# Nanobody variants against a DUF2197 domain-containing protein from Rhodococcus hoagii

Target sequence: MRKFLPYFSTRRGAARVYHNFLDCPAGMRIARADREPGVGPDGLAYPQCEQCAAWDDKIAQSRSALHRWLESE

Starting nanobody (VHH) sequence: EVQLVESGGGLVQPGGSLRLSCAASRFTISVIAMYWVRQAPGKGLEWVSEIQAGDGDTKYPDSVKGRFTISRDNAKNTLYLQMNSLRPEDTAVYYCAAGILVPDPNLNGTLEFYRGQGTLVTVSS

Folding the sequences together gives this model.
């Protein structure tokens, strides 16, 4: 999983979420012509994609996970 | 295959300084959390510094705060630990470590941790 700057789809009918991982499955389906940097269009802030949020949550817990790993070594 | 190679360890007197390096290959250090951990003789592994993905926020336990500084050079894909005001109790094998978020069958991702072989720091008169 590769964290990246936020981006969203400009295509009509696309899900109104932003992604911040390059390898998010839904984010990878956005055609390059439809991909725009940011968290949403023209002053709107979309919610984060659920998959990207889950990955961010795992990264935010990384020190706790490290401590558990160190104990198991 | 992820590789981490530590270097820069050695013998130093109390009050001295050393800079450790960790060369990373097969992954980009700026997109994951990176750590220094150490193991003193006869003891378990102890976390001594952390640098976060993205913004590069750093954290330290009280035992090294103000004396150790973690940093990275993204162009060289290299992690550093600057150790100042070294004390005999800092004697340990120092490892750099990475928590890499890898895919699992359910696409939830799992943190897998890696470390190198380590570099020995001896602080002694």
């Amino acid at each position: 999983m590769r964290k990246f700057l936020p981006y969203f789809s400009t295509r009509r009918g696309a899900a109104r979420v932003y992604h911040n991982f390059l390898d998010c499955p839904a984010g990878m389906r956005i055609a390059r012509a439809d991909r725009e940097p940011g968290v949403g269009p023209d002053g709107l802030a979309y919610p984060q994609c659920e998959q990207c949020a889950a990955w961010d949550d795992k990264i935010a817990q990384s020190r706790s996970a490290l401590h558990r790993w160190l104990e198991s070594e | 295959e992820v590789q981490l190679v530590e270097s820069g360890g050695g013998l130093v007197q109390p009050g001295g300084s050393l800079r450790l390096s960790c060369a990373a290959s097969r992954f980009t250090i700026s997109v994951i959390a990176m750590y220094w951990v150490r193991q003193a003789p006869g003891k378990g592994l102890e976390w001594v510094s952390e640098i976060q993905a993205g913004d590069g926020d750093t954290k330290y336990p009280d035992s090294v705060k103000g004396r150790f500084t973690i940093s990275r050079d993204n162009a060289k894909n290299t992690l550093y630990l600057q150790m100042n005001s070294l004390r005999p109790e800092d004697t340990a094998v120092y490892y750099c470590a990475a928590g890499i978020l890898v895919p699992d069958p359910n696409l939830n991702g799992t943190l897998e941790f890696y470390r190198g072989q380590g570099t020995l720091v001896t602080v002694s008169s």

The site comprised the target's N-terminal loop and a largely helical stretch from Q51 to E73. Binder framework residues covered the far end of this stretch, while CDR3 reached from target W69 across to M1. Numbering is sequential along each chain and follows no antibody scheme.

All structures and outcomes were computed, and none was checked by experiment. Each step was compared with the parent, meaning the best design up to that point.

## CDR3 near target M1, W55 and K58

In step 1, L101F was predicted to diminish binding. The leucine had lain against target M1, W55, K58 and I59, sharing a backbone hydrogen bond with M1. The variant could not be placed reliably, perhaps because a rigid aromatic ring fitted this space poorly.

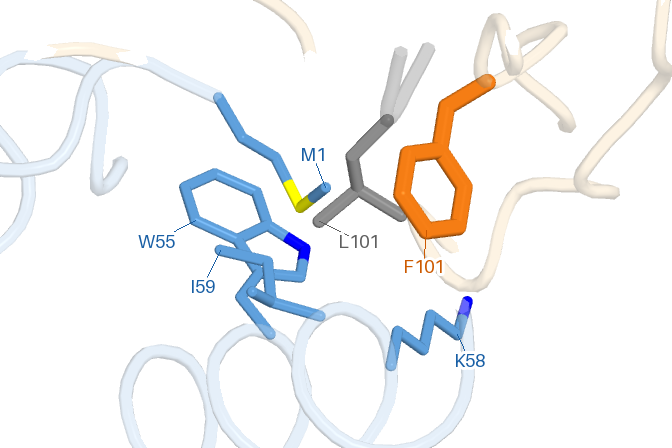
L101F with target M1, W55, K58 and I59, showing the old side chain in gray, the new one in orange and target residues in blue. Only one of the repeated predictions is pictured each time, with dashes for its possible hydrogen bonds; a bond that most other predictions lack is treated as absent in the text.

G109Q, in step 2, was predicted to destabilize the complex. The glycine backbone had hydrogen-bonded to target K58, and no dependable arrangement emerged for glutamine. The loop may have needed glycine's small size or conformational freedom.

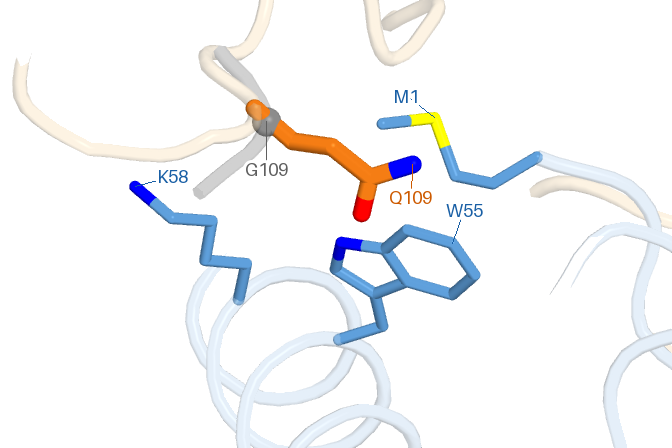
G109Q overlaid on the parent's pose, with target M1, W55 and K58.

Step 3 introduced P103V, which was predicted to boost binding and was carried forward. Valine kept proline's contact with target M1 and added W55. Binder L107 also settled against target P25 and Q51, although binder G109 lost its hydrogen bond. The broader nonpolar packing plausibly outweighed that loss.

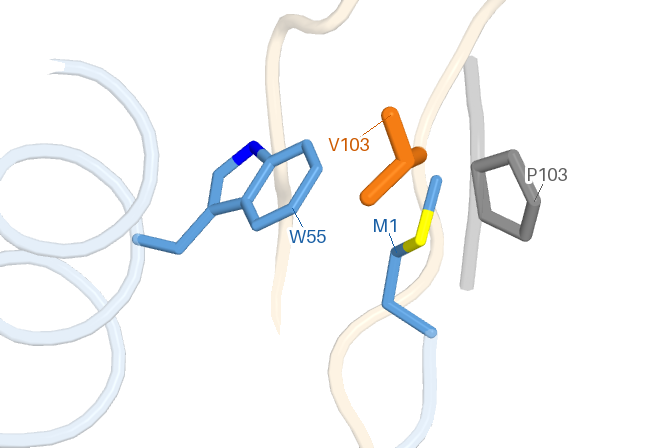
P103V with target M1 and W55.

## The CDRs along the target's N-terminus and helical face

In step 4, the CDR1 mutation V31S left predicted binding about unchanged and was not kept. Valine had rested against target K3, which serine only grazed. Binder L111 lost contact with target I59, while binder K59 moved away from the similarly charged target R63, possibly offsetting the lost packing.

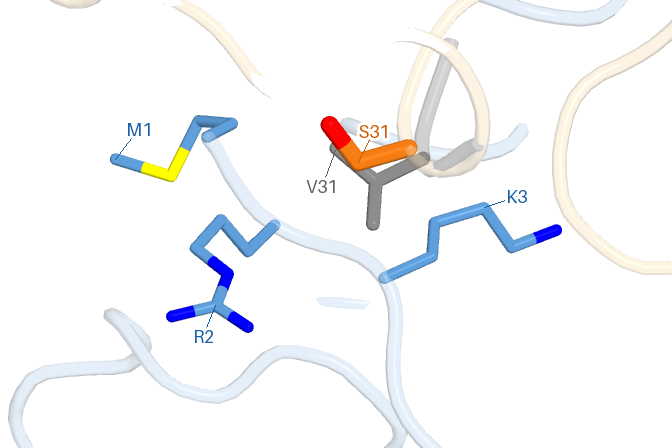
V31S with target M1, R2 and K3, the parent superposed on the new pose.

Step 5, G109W+F113Q in CDR3, was predicted to destabilize the complex severely. The glycine had only brushed target K58, whereas the phenylalanine had covered target A65, L66 and W69. No reliable model resulted. Crowding at 109 or the loss of a hydrophobic ring at 113 could each have contributed.

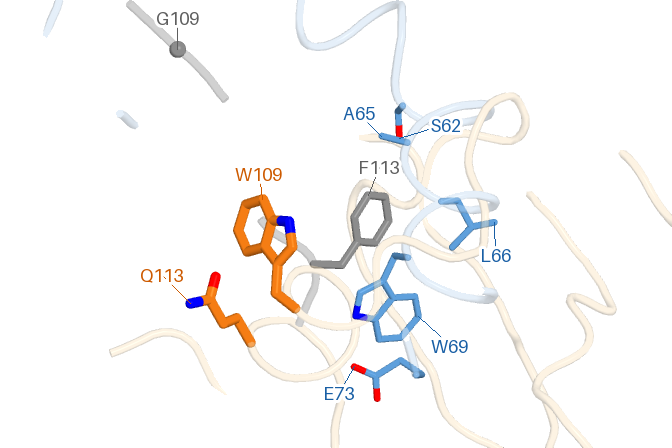
G109W+F113Q overlaid on the parent's pose, with target S62, A65, L66, W69 and E73.

Q52W in CDR2, step 6, had little effect on predicted stability, so the parent stood. Glutamine had scarcely reached target R63; tryptophan lay against target I59, as did binder I32. Binder S30 gained a hydrogen bond to the target M1 backbone. Losses may have balanced these gains, including the hydrogen bond from binder Y35 to target S62 and the contact of binder V31 with target K3.

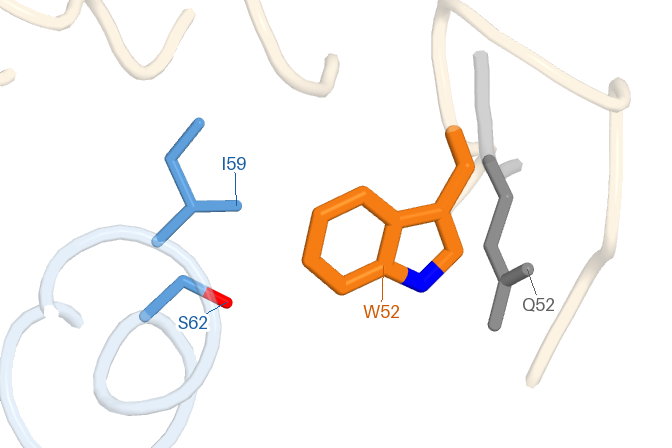
Q52W with target I59 and S62, the parent superposed on the new pose.

In step 7, L101V in CDR3 was predicted neither to boost nor to diminish binding and was set aside. Valine preserved the backbone hydrogen bond and the packing with target M1 and W55, exchanging K58 for F21 and I59. Binder V31 and I32 gained contacts along the target's N-terminal loop. Together with L101F, this suggested that the position suited aliphatic side chains better than an aromatic ring.

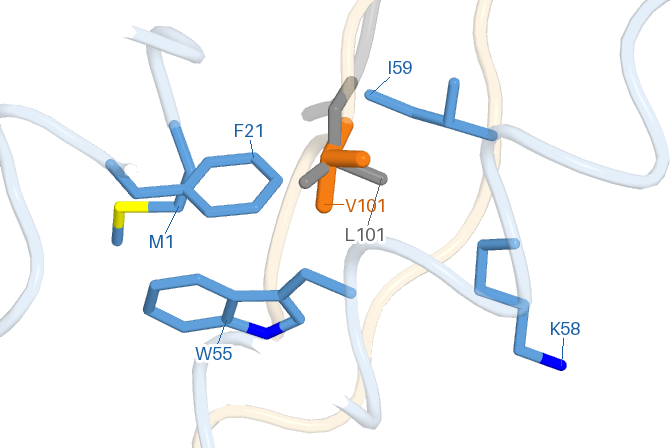
L101V with target M1, F21, W55, K58 and I59.

Predicted stability held roughly level with A53P in CDR2, step 8, and the parent was retained. Alanine had lacked a consistent partner, whereas proline met target K3. Binder V31 gained packing with target R2 and a backbone hydrogen bond with K3, but binder L111 left target I59. The added contacts brought no evident net benefit.

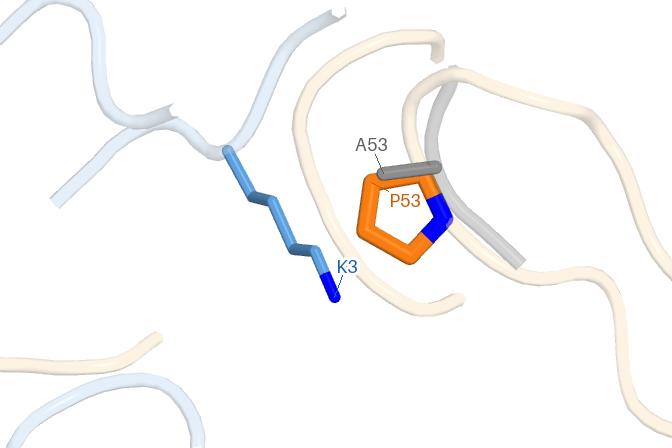
A53P with target K3, the parent superposed on the new pose.

Step 9, E50Y in CDR2, was predicted to diminish binding. Glutamate had formed a salt bridge with target R63, while tyrosine made only glancing contact with target S62. Binder L111 also lost target I59. Removing the arginine's charge partner was the likely cost.

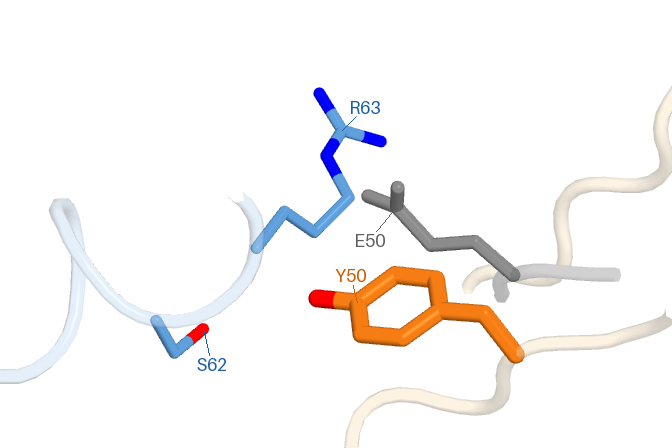
E50Y with target S62 and R63.

## Around target Q51, W55 and I59

In step 10, L107V in CDR3 was predicted to diminish binding sharply. Leucine had nestled against target P25, Q51 and W55, with its backbone hydrogen-bonded to W55. The variant had no trustworthy placement. Valine, shorter and branched nearer the backbone, probably could not span the same surface.

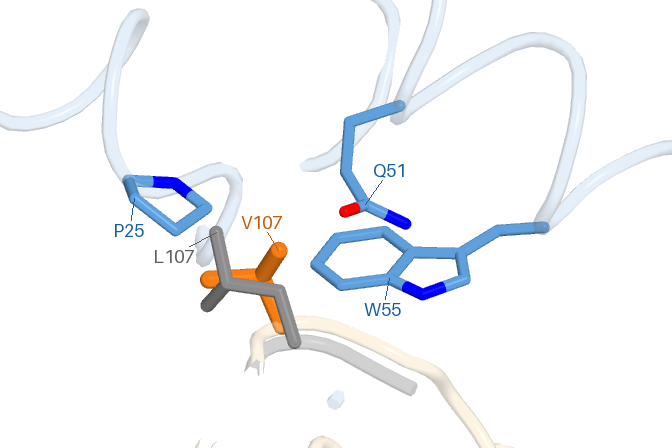
L107V with target P25, Q51 and W55.

G109A, step 11, was predicted to destabilize the complex. Glycine had lightly touched target K58, and alanine skimmed both W55 and K58. These contacts did not explain the decline, which may have reflected a backbone shape favoring glycine.

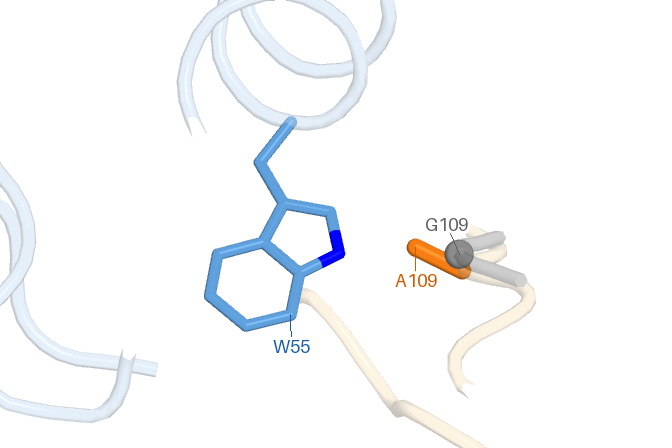
G109A with target W55.

In step 12, G109Y was predicted to destabilize the complex greatly. Glycine's marginal contact with target K58 gave way to a model too uncertain to interpret. The larger penalty than for alanine was consistent with limited room at this point in CDR3.

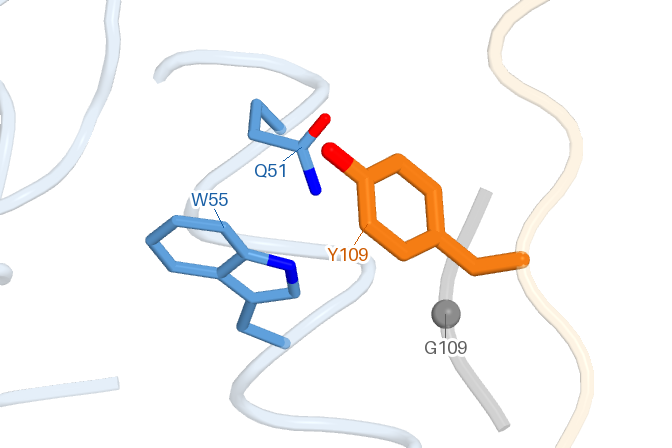
G109Y with target Q51 and W55.

Step 13, A33V in CDR1, was predicted to stabilize the complex and gave the new parent. The residue merely traded a faint contact with target S62 for one with I59. Elsewhere, binder V31 gained packing with target R2 and a backbone hydrogen bond with K3, binder A53 met target K3, and binder L111 lost target I59. The benefit may have been indirect, although similar shifts had accompanied the neutral A53P, so the contacts did not fully explain it.

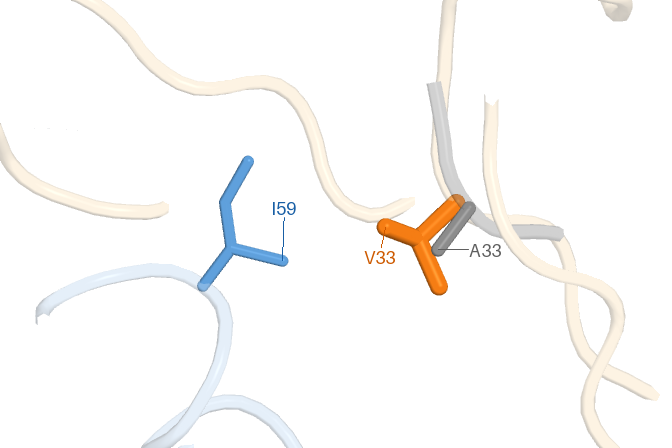
A33V with target I59, the preceding parent superposed on the new pose.

On this parent, G109I in step 14 was predicted to diminish binding markedly. Glycine had sat at the edge of target W55 and K58, and the variant could not be positioned with confidence. As with the other replacements here, crowding or backbone strain was a plausible cause.

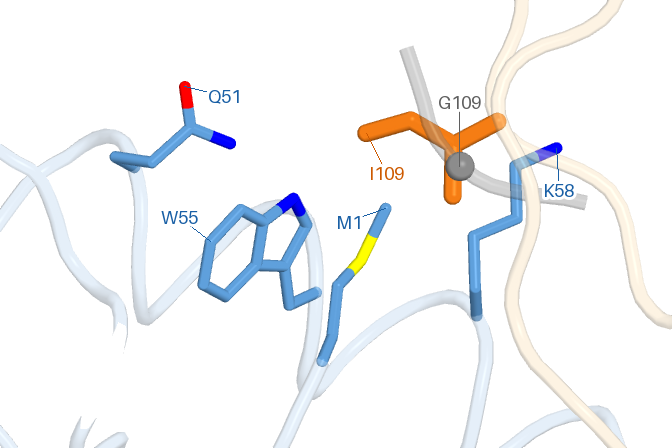
G109I with target M1, Q51, W55 and K58.

## The target's N-terminal loop and the W69 patch

Step 15 repeated V31S, which again made little difference to predicted binding and was not retained. Both residues lay against target R2 and formed the backbone hydrogen bond with K3, an interaction that needs no particular side chain. Binder K59 drew away from target R63 without apparent benefit.

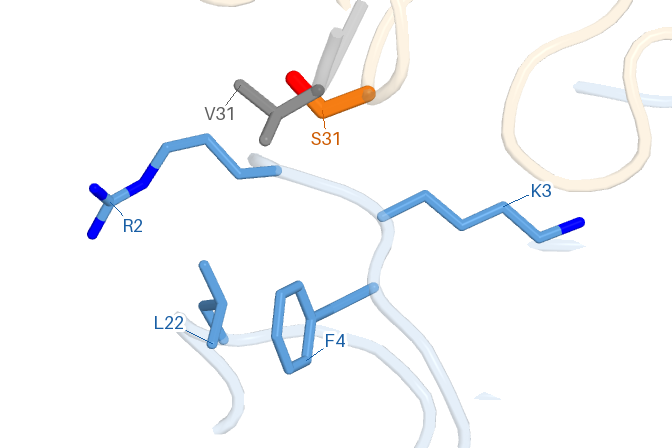
V31S with target R2, K3, F4 and L22.

I32H in CDR1, step 16, was predicted to boost binding and was adopted. Isoleucine had made no persistent contact, whereas histidine leaned against target R2. Its flat, polar ring may have suited the arginine better than a branched hydrocarbon did.

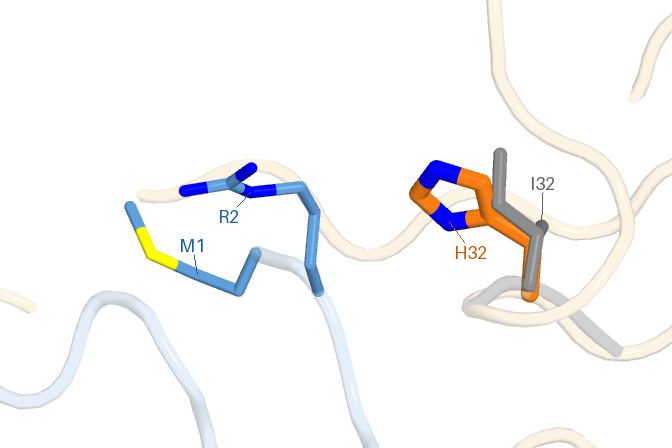
I32H with target M1 and R2.

In step 17, S30R+F113N was predicted to destabilize the complex. In CDR1, arginine lay against target F4, where serine had only skirted K3 and F4. In CDR3, asparagine kept contact with target W69 and hydrogen-bonded to it, but gave up A65 and L66. Binder V33 and Q52 gained packing with target I59 and K3, respectively, while binder L45 lost target E73. Reduced hydrophobic coverage was a possible cause, but neither mutation was tested alone.

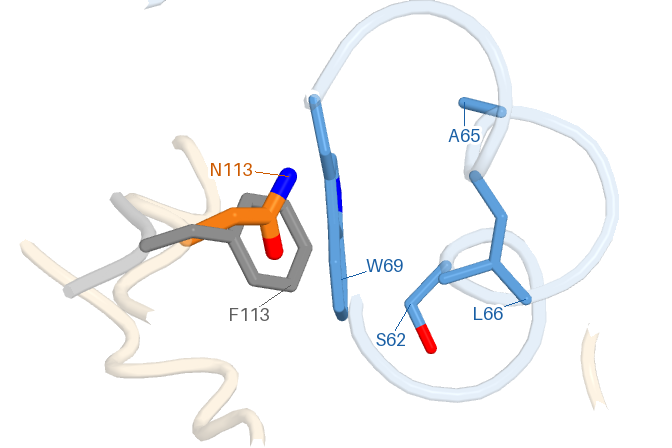
F113N with target S62, A65, L66 and W69.

Step 18, V31S+G54V, was predicted to stabilize the complex, and both mutations were kept. In CDR2, valine rested on target K3, F4 and L5, which glycine had hardly reached. Serine retained the contacts of position 31 and added a hydrogen bond to the target K3 backbone. Binder W47, K59 and L101 gained contacts with target H67, R63 and K58, respectively. The earlier neutrality of V31S pointed toward G54V, but those parents differed and a joint effect remained possible.

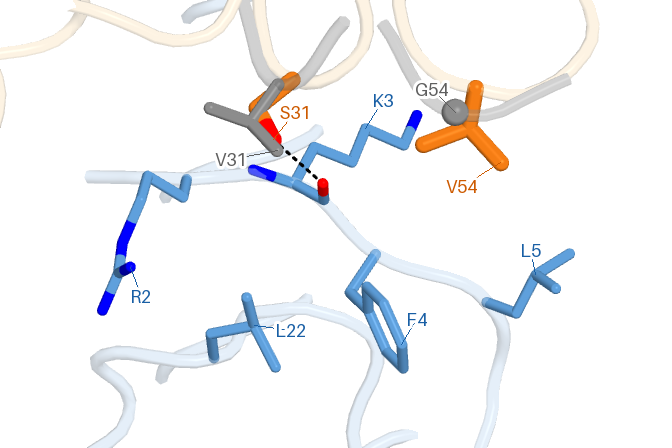
V31S+G54V with target R2, K3, F4, L5 and L22.

## The interface as a whole

The best design carried V31S+I32H+A33V+G54V+P103V. It was predicted to bind far better than the start, and its interface was modelled with confidence.

Best design sequence: EVQLVESGGGLVQPGGSLRLSCAASRFTISSHVMYWVRQAPGKGLEWVSEIQAVDGDTKYPDSVKGRFTISRDNAKNTLYLQMNSLRPEDTAVYYCAAGILVVDPNLNGTLEFYRGQGTLVTVSS

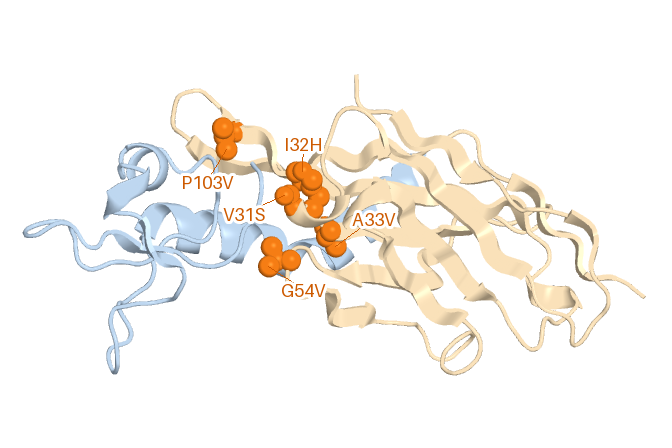
The final complex, with the target in pale blue, the binder in pale orange and side chains that differ from the start as orange spheres.

The predictions favored a binder that engaged both the target's N-terminal loop and its helical face. At the loop, this meant a backbone hydrogen bond from binder position 31, histidine at 32 and, alongside serine at 31, valine at 54. Valine was also preferred to alanine at 33. Around target M1 and W55, aliphatic CDR3 residues were favored: leucine or valine at 101, valine at 103 and the longer leucine at 107.

Along the helix, the favored designs kept an acidic E50 opposite target R63 and an aromatic F113 over target A65, L66 and W69. Binder Y35, V37, L45, W47, K59, L111 and R115 also lined this face but were never varied. The predictions argued against replacing binder G109, placing phenylalanine at 101, shortening L107 or removing the charge at 50. Polar replacements of F113 also appeared unfavorable, although they were seen only alongside other mutations.